# A minibinder at the surface of an HNH nuclease domain-containing protein

The starting design is a 63-residue minibinder with four helices. The loop between its third and fourth helices lies across aromatic and basic side chains of the target, an HNH nuclease domain-containing protein, and the helices add contacts around it. All structures and binding outcomes here come from computational prediction, and none is measured.

Target sequence: MGLTQEVLKELLRYDDNTGKLYWAERPRKYFNSGLHYKSWNTGFSGKEVFLYKGRLGYLKLKIFKKQYNAHRLIWLFVYGKHASSIGHINRDKTDNRISNLRDVTHAENMKNRGKFKNNTSGHTGVYFHKPSKKWQARIMVNRKNKILGLFEHIEDAAKAREAASKDFGFVV

Starting binder sequence: MLEEIKKQYEKYLENDELEKADKLMKKVLKSYGISSELAEVLTESVADLSKTIEFVEEIKKNQ

This is the structural model for those sequences.
């Protein structure tokens, strides 16, 4: 059994503006002695959690001798439930702001490992444009990509794509 | 030196070799005179070797 939201909130604090994790003051019940309780909290309570990159490029942390992907623990911390697959909307695996995380299917994640221009946003025809740090909406018509625009918010790009899909007779 | 140990430790973490990383950290902590019990507590949830060494040096500094 993995960690619960309740336990995570006892162990961690999360800054949703930066995506950073910090150690909370850890309750005495997690220690065998008062000396260890005081030692650990003196050293680490309030400090930023050390995150390290794993083999797949995700940021990881260690809790109670086990490694976890930080973005999955953040999802559980914020929403109180698991997701089958969680992706980074802007494709930056180090950007763990909750606004940059979304529940995606395994199939969409597998498409992103190939050569195809597969969608990781979870919205058809919506892609993060790294140079502008905006969301680009695109639609393929007559074997040509038509750029619908660049948008500050993913929802606006998705609306534009859906509207274009209706104009060309596609159903979302 | 310590820099080489840090590089090896970070490589273990990157390659998902947590058990080897933990063994290496405990070995370092023992060389600083940290009890096996405290070393176990620290390595349960802390993966920052440099910060851990700084902390234990502060403890060892005095009484």

Binder residues 44 to 48 form this central loop, which meets target Trp23, Arg26, Phe44, Phe50, Tyr52 and the stretch from Lys62 to Lys65. Binder Asp16, Asp22 and Glu40 pair with target lysines. Each mutant is made from, and compared with, the best design so far, called the incumbent.

## A47Y

Ala47, in the binder's central loop, rests against target Tyr52. With tyrosine here, the mutant ranks worse and is set aside. The ring reaches target Phe50, Tyr52 and Leu61 and hydrogen bonds to the Lys62 backbone, but binder Val41 loses target Phe31 and His36. Accommodating the ring may cost the third helix its fit.

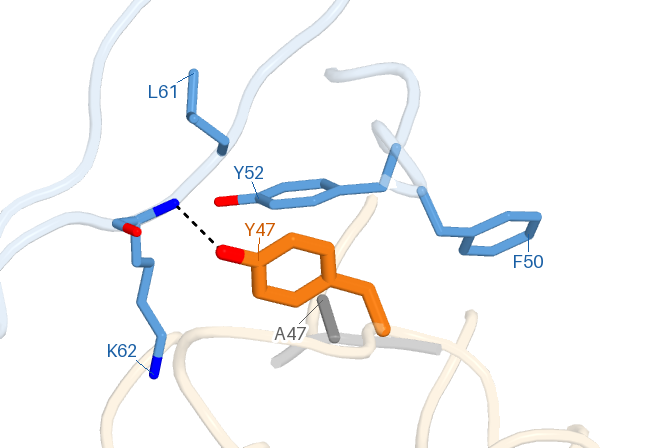
A47Y beside target Phe50, Tyr52, Leu61 and Lys62, with the old side chain gray, the new one orange and target residues blue. The close-ups each come from a single predicted structure, whose polar contacts are dashed; a bond that most other predictions lack is treated as absent in the text.

## L18F

Leu18, on the binder's second helix, lies against target Lys62, Lys66 and Gln67. Predicted affinity decreases with phenylalanine, so leucine stays. The ring touches target Tyr52 and Gln67 but neither lysine, suggesting that an aliphatic side chain fits better here.

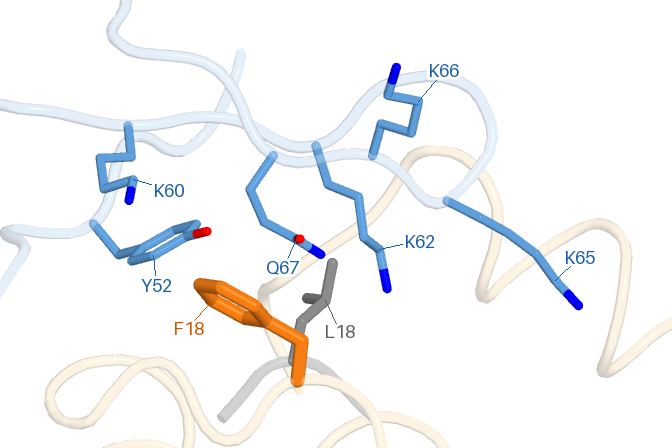
L18F among target Tyr52, Lys62, Lys66 and Gln67.

## L13Y, E14D and E44Q

Binder Leu13 touches target Tyr52. Glu14 makes a backbone hydrogen bond with target Arg55, as Glu44 does with target Phe64 and Lys65. The triple mutant is predicted to bind worse and is dropped. It cannot be placed reliably on the target, so contacts offer no explanation.

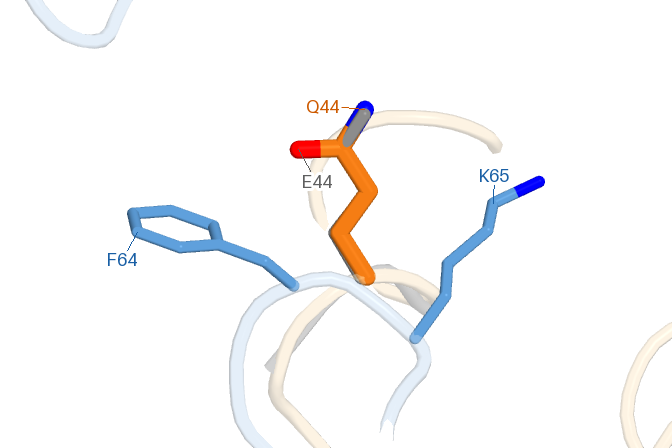
E44Q beside target Phe64 and Lys65.

## E14A and F55L

Binder Glu14 holds target Arg55 through its backbone, while Phe55, on the fourth helix, covers target Ser39, Gly43 and Phe44. Predicted binding is essentially unchanged, and the incumbent stays. Ala14 keeps the backbone bond and Leu55 still meets target Gly43 and Phe44, which may explain the tolerance.

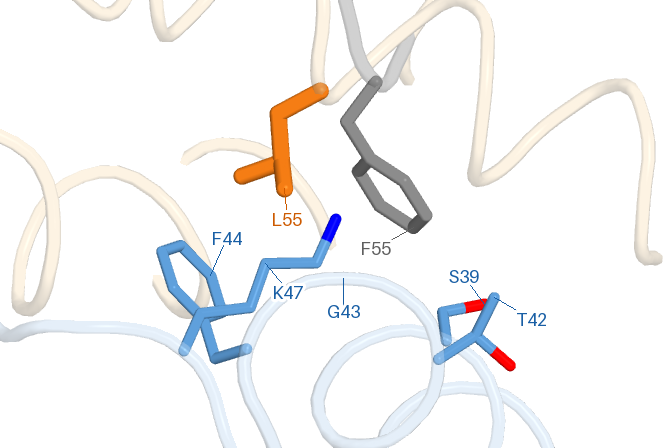
F55L near target Ser39, Gly43 and Phe44.

## E44Q, V46E and A47F

In the binder's loop, Glu44 bonds to the backbone of target Phe64 and Lys65, Val46 contacts target Phe44 and Lys62, and Ala47 touches target Tyr52. This mutant ranks far worse and is discarded. No reliable pose emerges. A charge among aromatic rings at 46 or crowding at 47 could contribute, but both are conjecture.

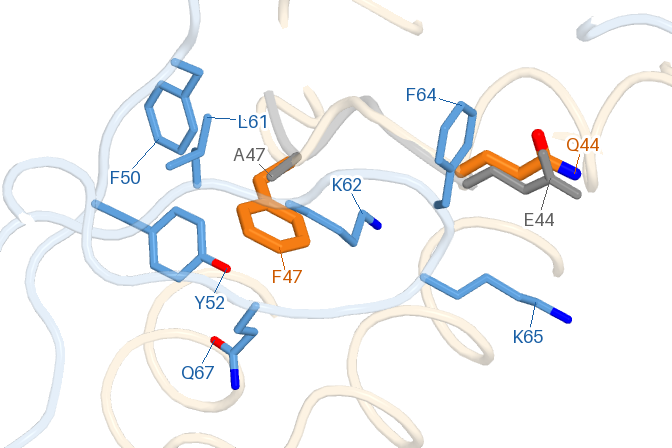
E44Q and A47F, laid onto the incumbent's pose, near target Phe50, Tyr52, Phe64 and Lys65.

## S45P

Binder Ser45 sits against target Trp23 and hydrogen bonds to target Arg26 and the Phe64 backbone. With proline, predicted binding is far stronger, and this mutant becomes the incumbent.

Pro45 gives up those bonds and nestles against target Trp23 and Phe44. Its nonpolar ring probably suits these aromatic faces, and its restricted backbone may steady the loop. Nearby, binder Glu37 gains a hydrogen bond to target His36, while Glu40 loses its salt bridge to target Lys65.

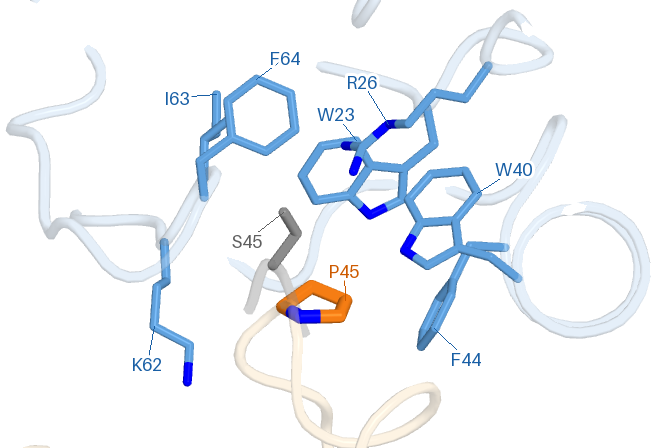
S45P among target Trp23, Arg26, Phe44 and Phe64.

## L18I and L42F

Binder Leu18 now touches target Tyr52, Lys62 and Gln67, and Leu42, on the third helix, touches target Phe44. The pair ranks better, and both mutations are carried forward. Ile18 keeps the same partners, Phe42 meets target Ser39, and Pro45 gains target Trp40. Closer packing around the loop may be responsible, though neither mutation can be credited alone.

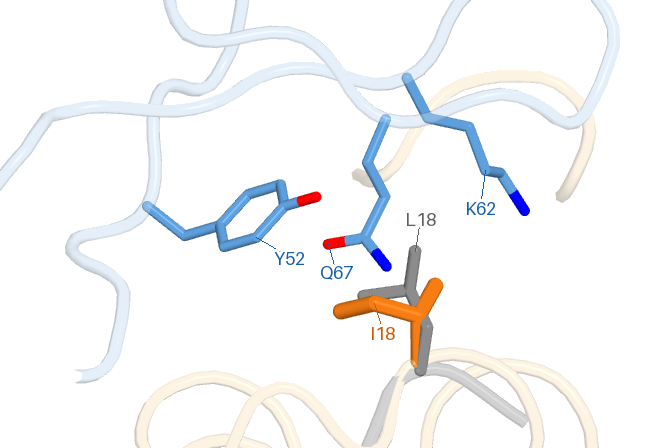
L18I beside target Tyr52, Lys62 and Gln67.

## V46Y

In the incumbent, Val46 fits against target Phe50, Tyr52 and Lys62. Predicted affinity decreases sharply with tyrosine, and valine is retained. Tyr46 keeps those neighbours and adds target Leu61 and a hydrogen bond to target Gln67. However, binder Glu37 loses its bond to target His36, and Val41 leaves target Ser39. As with A47Y, a large ring in the loop seems to gain local contacts at the third helix's expense.

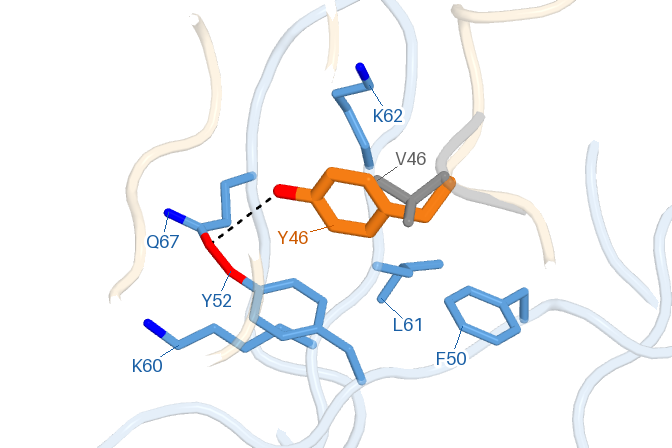
V46Y among target Phe50, Tyr52, Leu61, Lys62 and Gln67.

## E19D, E44W and F55Q

Binder Glu19 has no lasting target contact. Glu44 now forms a salt bridge with target Arg26 and hydrogen bonds to target Trp40 and the Phe64 backbone, while Phe55 lies on target Thr42 and Gly43. The mutant is predicted to bind far worse and is not kept.

Trp44 lies against target Phe31, His36 and Trp40, and Gln55 bonds to the target Gly43 backbone. These contacts probably fail to replace the lost charge pair and nonpolar packing.

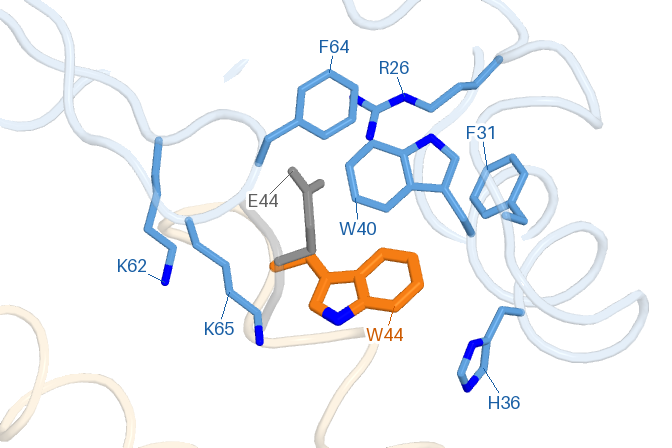
E44W near target Arg26, Phe31, His36 and Trp40.

## E44D, A47I and I59Y

Binder Glu44 engages target Arg26, Trp40 and Phe64. Ala47 only grazes target Phe44 and Phe50, and Ile59 has no persistent partner. Predicted affinity increases, making this the new incumbent.

Asp44 preserves the bonds to target Arg26 and Trp40, Ile47 settles against target Phe44, and Tyr59 reaches target Ser39 and Thr42. Binder Glu58 also gains a salt bridge to target Lys47, although residues 13, 16 and 18 each lose a contact. Broader coverage around target Phe44 plausibly helps, but the three contributions cannot be separated.

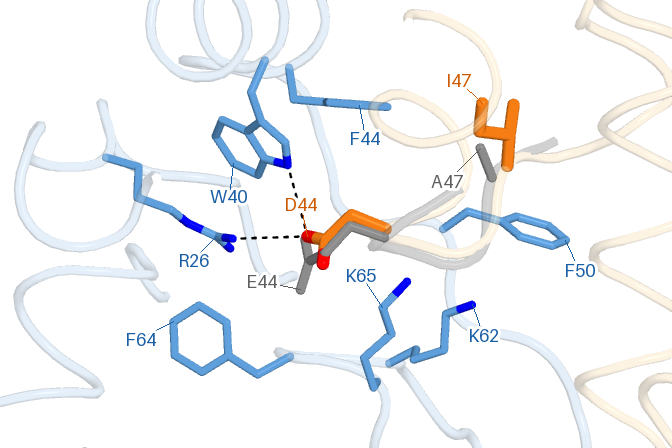
E44D and A47I with target Arg26, Trp40, Phe44 and Phe50.

## E14D, N15H and E37R

Binder Glu14 contacts target Arg55, which Asn15 only brushes, and Glu37 hydrogen bonds to target His36. The mutant ranks about level with the incumbent, which stays. Asp14 retains the backbone bond, His15 makes no stable contact, and Arg37 touches target Leu35 and bonds to target Ser39. One polar contact may simply replace another.

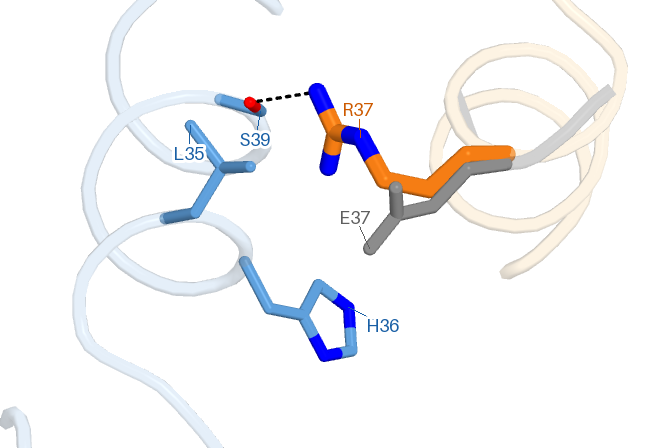
E37R beside target Leu35, His36 and Ser39.

## V41M and I47E

Binder Val41 sits among target His36, Ser39 and Trp40, and Ile47 rests on target Phe44. Predicted binding is far weaker, so neither mutation is kept. Met41 loses target His36, Glu47 only skims target Phe44 and Phe50, and several fourth-helix contacts disappear. A carboxylate probably suits this aromatic patch poorly, though the longer methionine may also interfere.

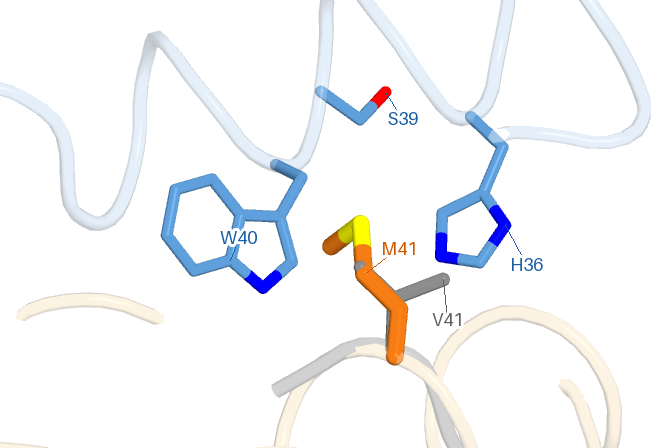
V41M beside target His36, Ser39 and Trp40.

## M25F, D44Q and P45E

Binder Met25 has no regular target partner, Asp44 bonds to target Arg26 and Trp40, and Pro45 lies against target Trp23 and Phe44. This combination ranks far worse and is dropped. Phe25 stays unengaged, Gln44 makes backbone bonds with target Phe64 and Lys65, and Glu45 takes over the bonds to target Arg26 and Trp40. Moving the acid along by one position apparently cannot make up for losing aspartate and proline together.

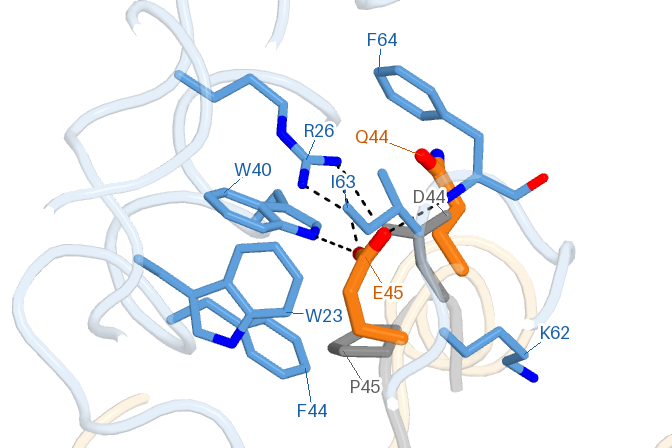
P45E and D44Q among target Trp23, Arg26, Trp40 and Phe44.

## D44T, D48P and E58A

Binder Asp44 and Glu58 pair with target Arg26 and Lys47, respectively, and Asp48 touches target Phe50. Removing all three acids greatly decreases predicted affinity, and the incumbent stands. Pro48 still meets target Phe50, but Thr44 makes only glancing contacts and Ala58 none that last. The two missing salt bridges are a likely cause.

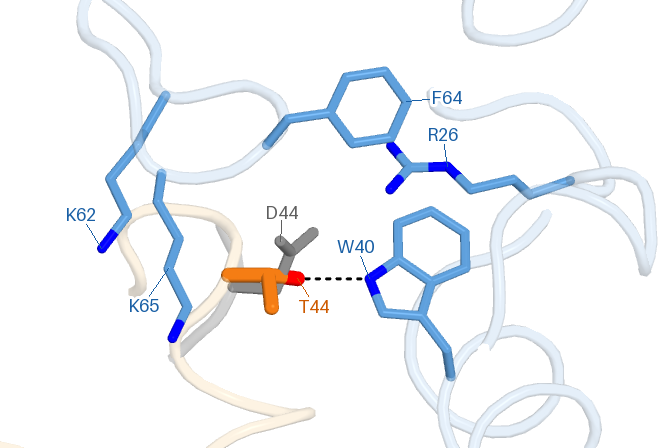
D44T near target Arg26, Trp40, Phe64 and Lys65.

## D44Y, E58V and N62S

Binder Asp44 and Glu58 supply the same two salt bridges, while Asn62 just reaches target Thr42. The mutant is predicted to bind far worse and is set aside. Tyr44 lies against target Lys65, and neither Val58 nor Ser62 holds a contact. Since binder Asp48 is intact here, the case for the charge pairs grows, although they are again removed together.

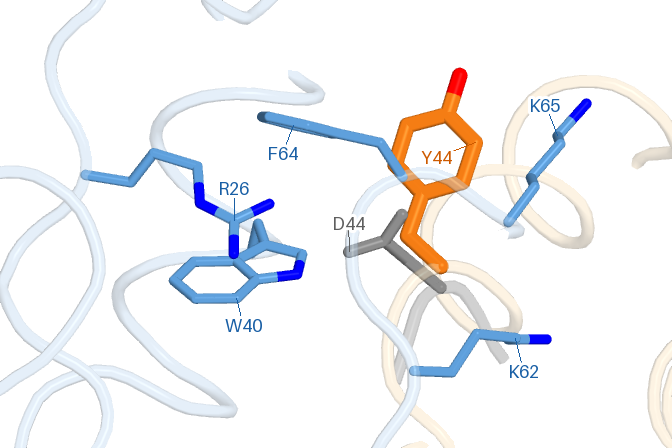
D44Y near target Arg26, Trp40 and Lys65.

## F42L, T43K and F55S

Binder Phe42 now touches target Phe44, Thr43 bonds through its backbone to target Lys62, and Phe55 covers target Gly43 and Phe44. Predicted binding is much weaker, leaving the incumbent in place. Lys43 keeps the backbone bond, but Leu42 hardly reaches target Phe44 and Ser55 disengages. Hydrogen bonds to target His36 and Trp40 also vanish, so reduced nonpolar packing may loosen the surrounding interface.

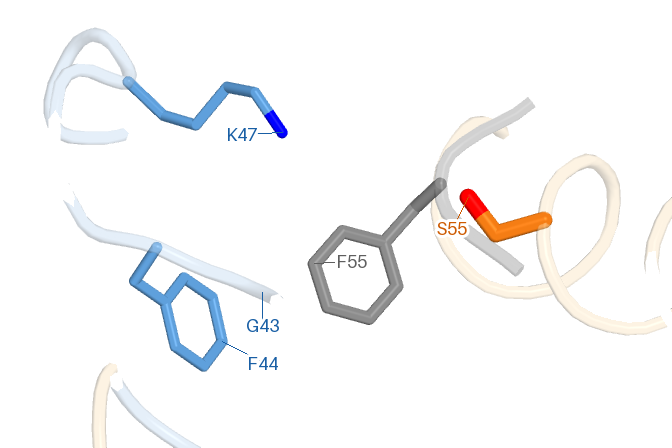
F55S beside target Gly43, Phe44 and Lys47.

## F55E and Y59M

On the binder's fourth helix, Phe55 lies over target Gly43 and Phe44, and Tyr59 over target Ser39 and Thr42. The mutant ranks worse and is not adopted. Neither new side chain maintains a contact, and binder Glu58 loses its salt bridge to target Lys47. One or both rings probably help seat this helix.

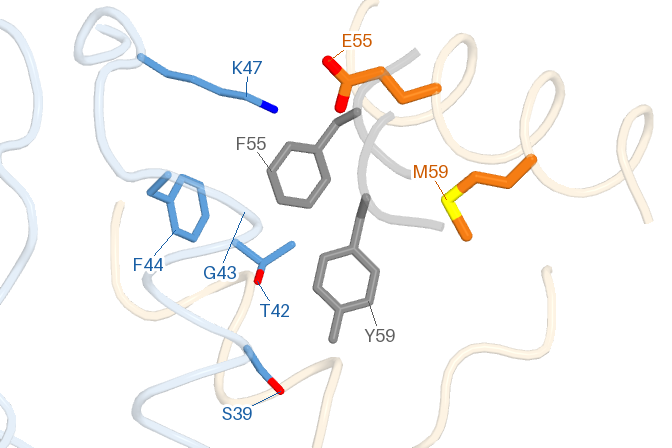
F55E and Y59M near target Ser39, Thr42, Gly43, Phe44 and Lys47.

## The final design and what the target favors

The best design carries L18I, L42F, E44D, S45P, A47I and I59Y. It ranks far better than the starting design, and its interface is predicted with confidence.

Final binder sequence: MLEEIKKQYEKYLENDEIEKADKLMKKVLKSYGISSELAEVFTDPVIDLSKTIEFVEEYKKNQ

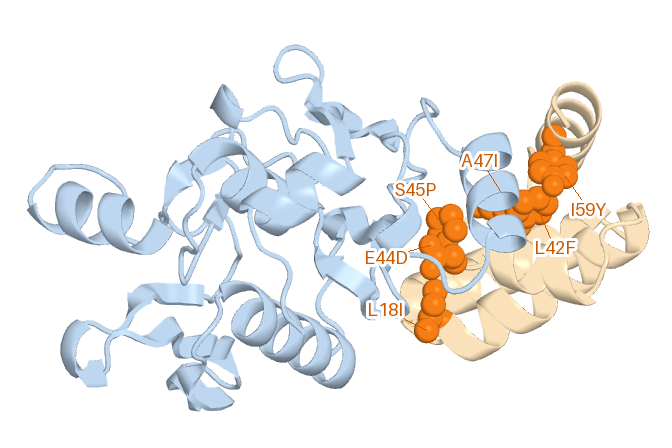
The final complex, with the target pale blue, the binder pale orange and side chains that differ from the start as orange spheres.

The predictions favor a compact, nonpolar core in the binder's loop, set against target Trp23, Phe44, Phe50 and Tyr52. Proline at 45 has the clearest support, as the only gain traced to a single mutation. Valine suits 46, and isoleucine at 47 belongs to a favored combination. Around them, the predictions favor nonpolar or aromatic side chains at binder positions 41, 42, 55 and 59, covering the target from His36 to Phe44. Leucine appears acceptable at 55, and an aliphatic residue is preferred at 18.

Acids at binder positions 44 and 58, facing target Arg26 and Lys47, also appear favored, although that evidence comes from combined mutations. Positions 14, 15 and 37 seem more tolerant.

The predictions argue against large rings at binder positions 18, 46 and 47 and, less directly, against glutamate at 45 to 47, polar residues at 55 and removal of the two acids. Extra contacts at one position do not ensure stronger predicted binding when neighbouring contacts are lost.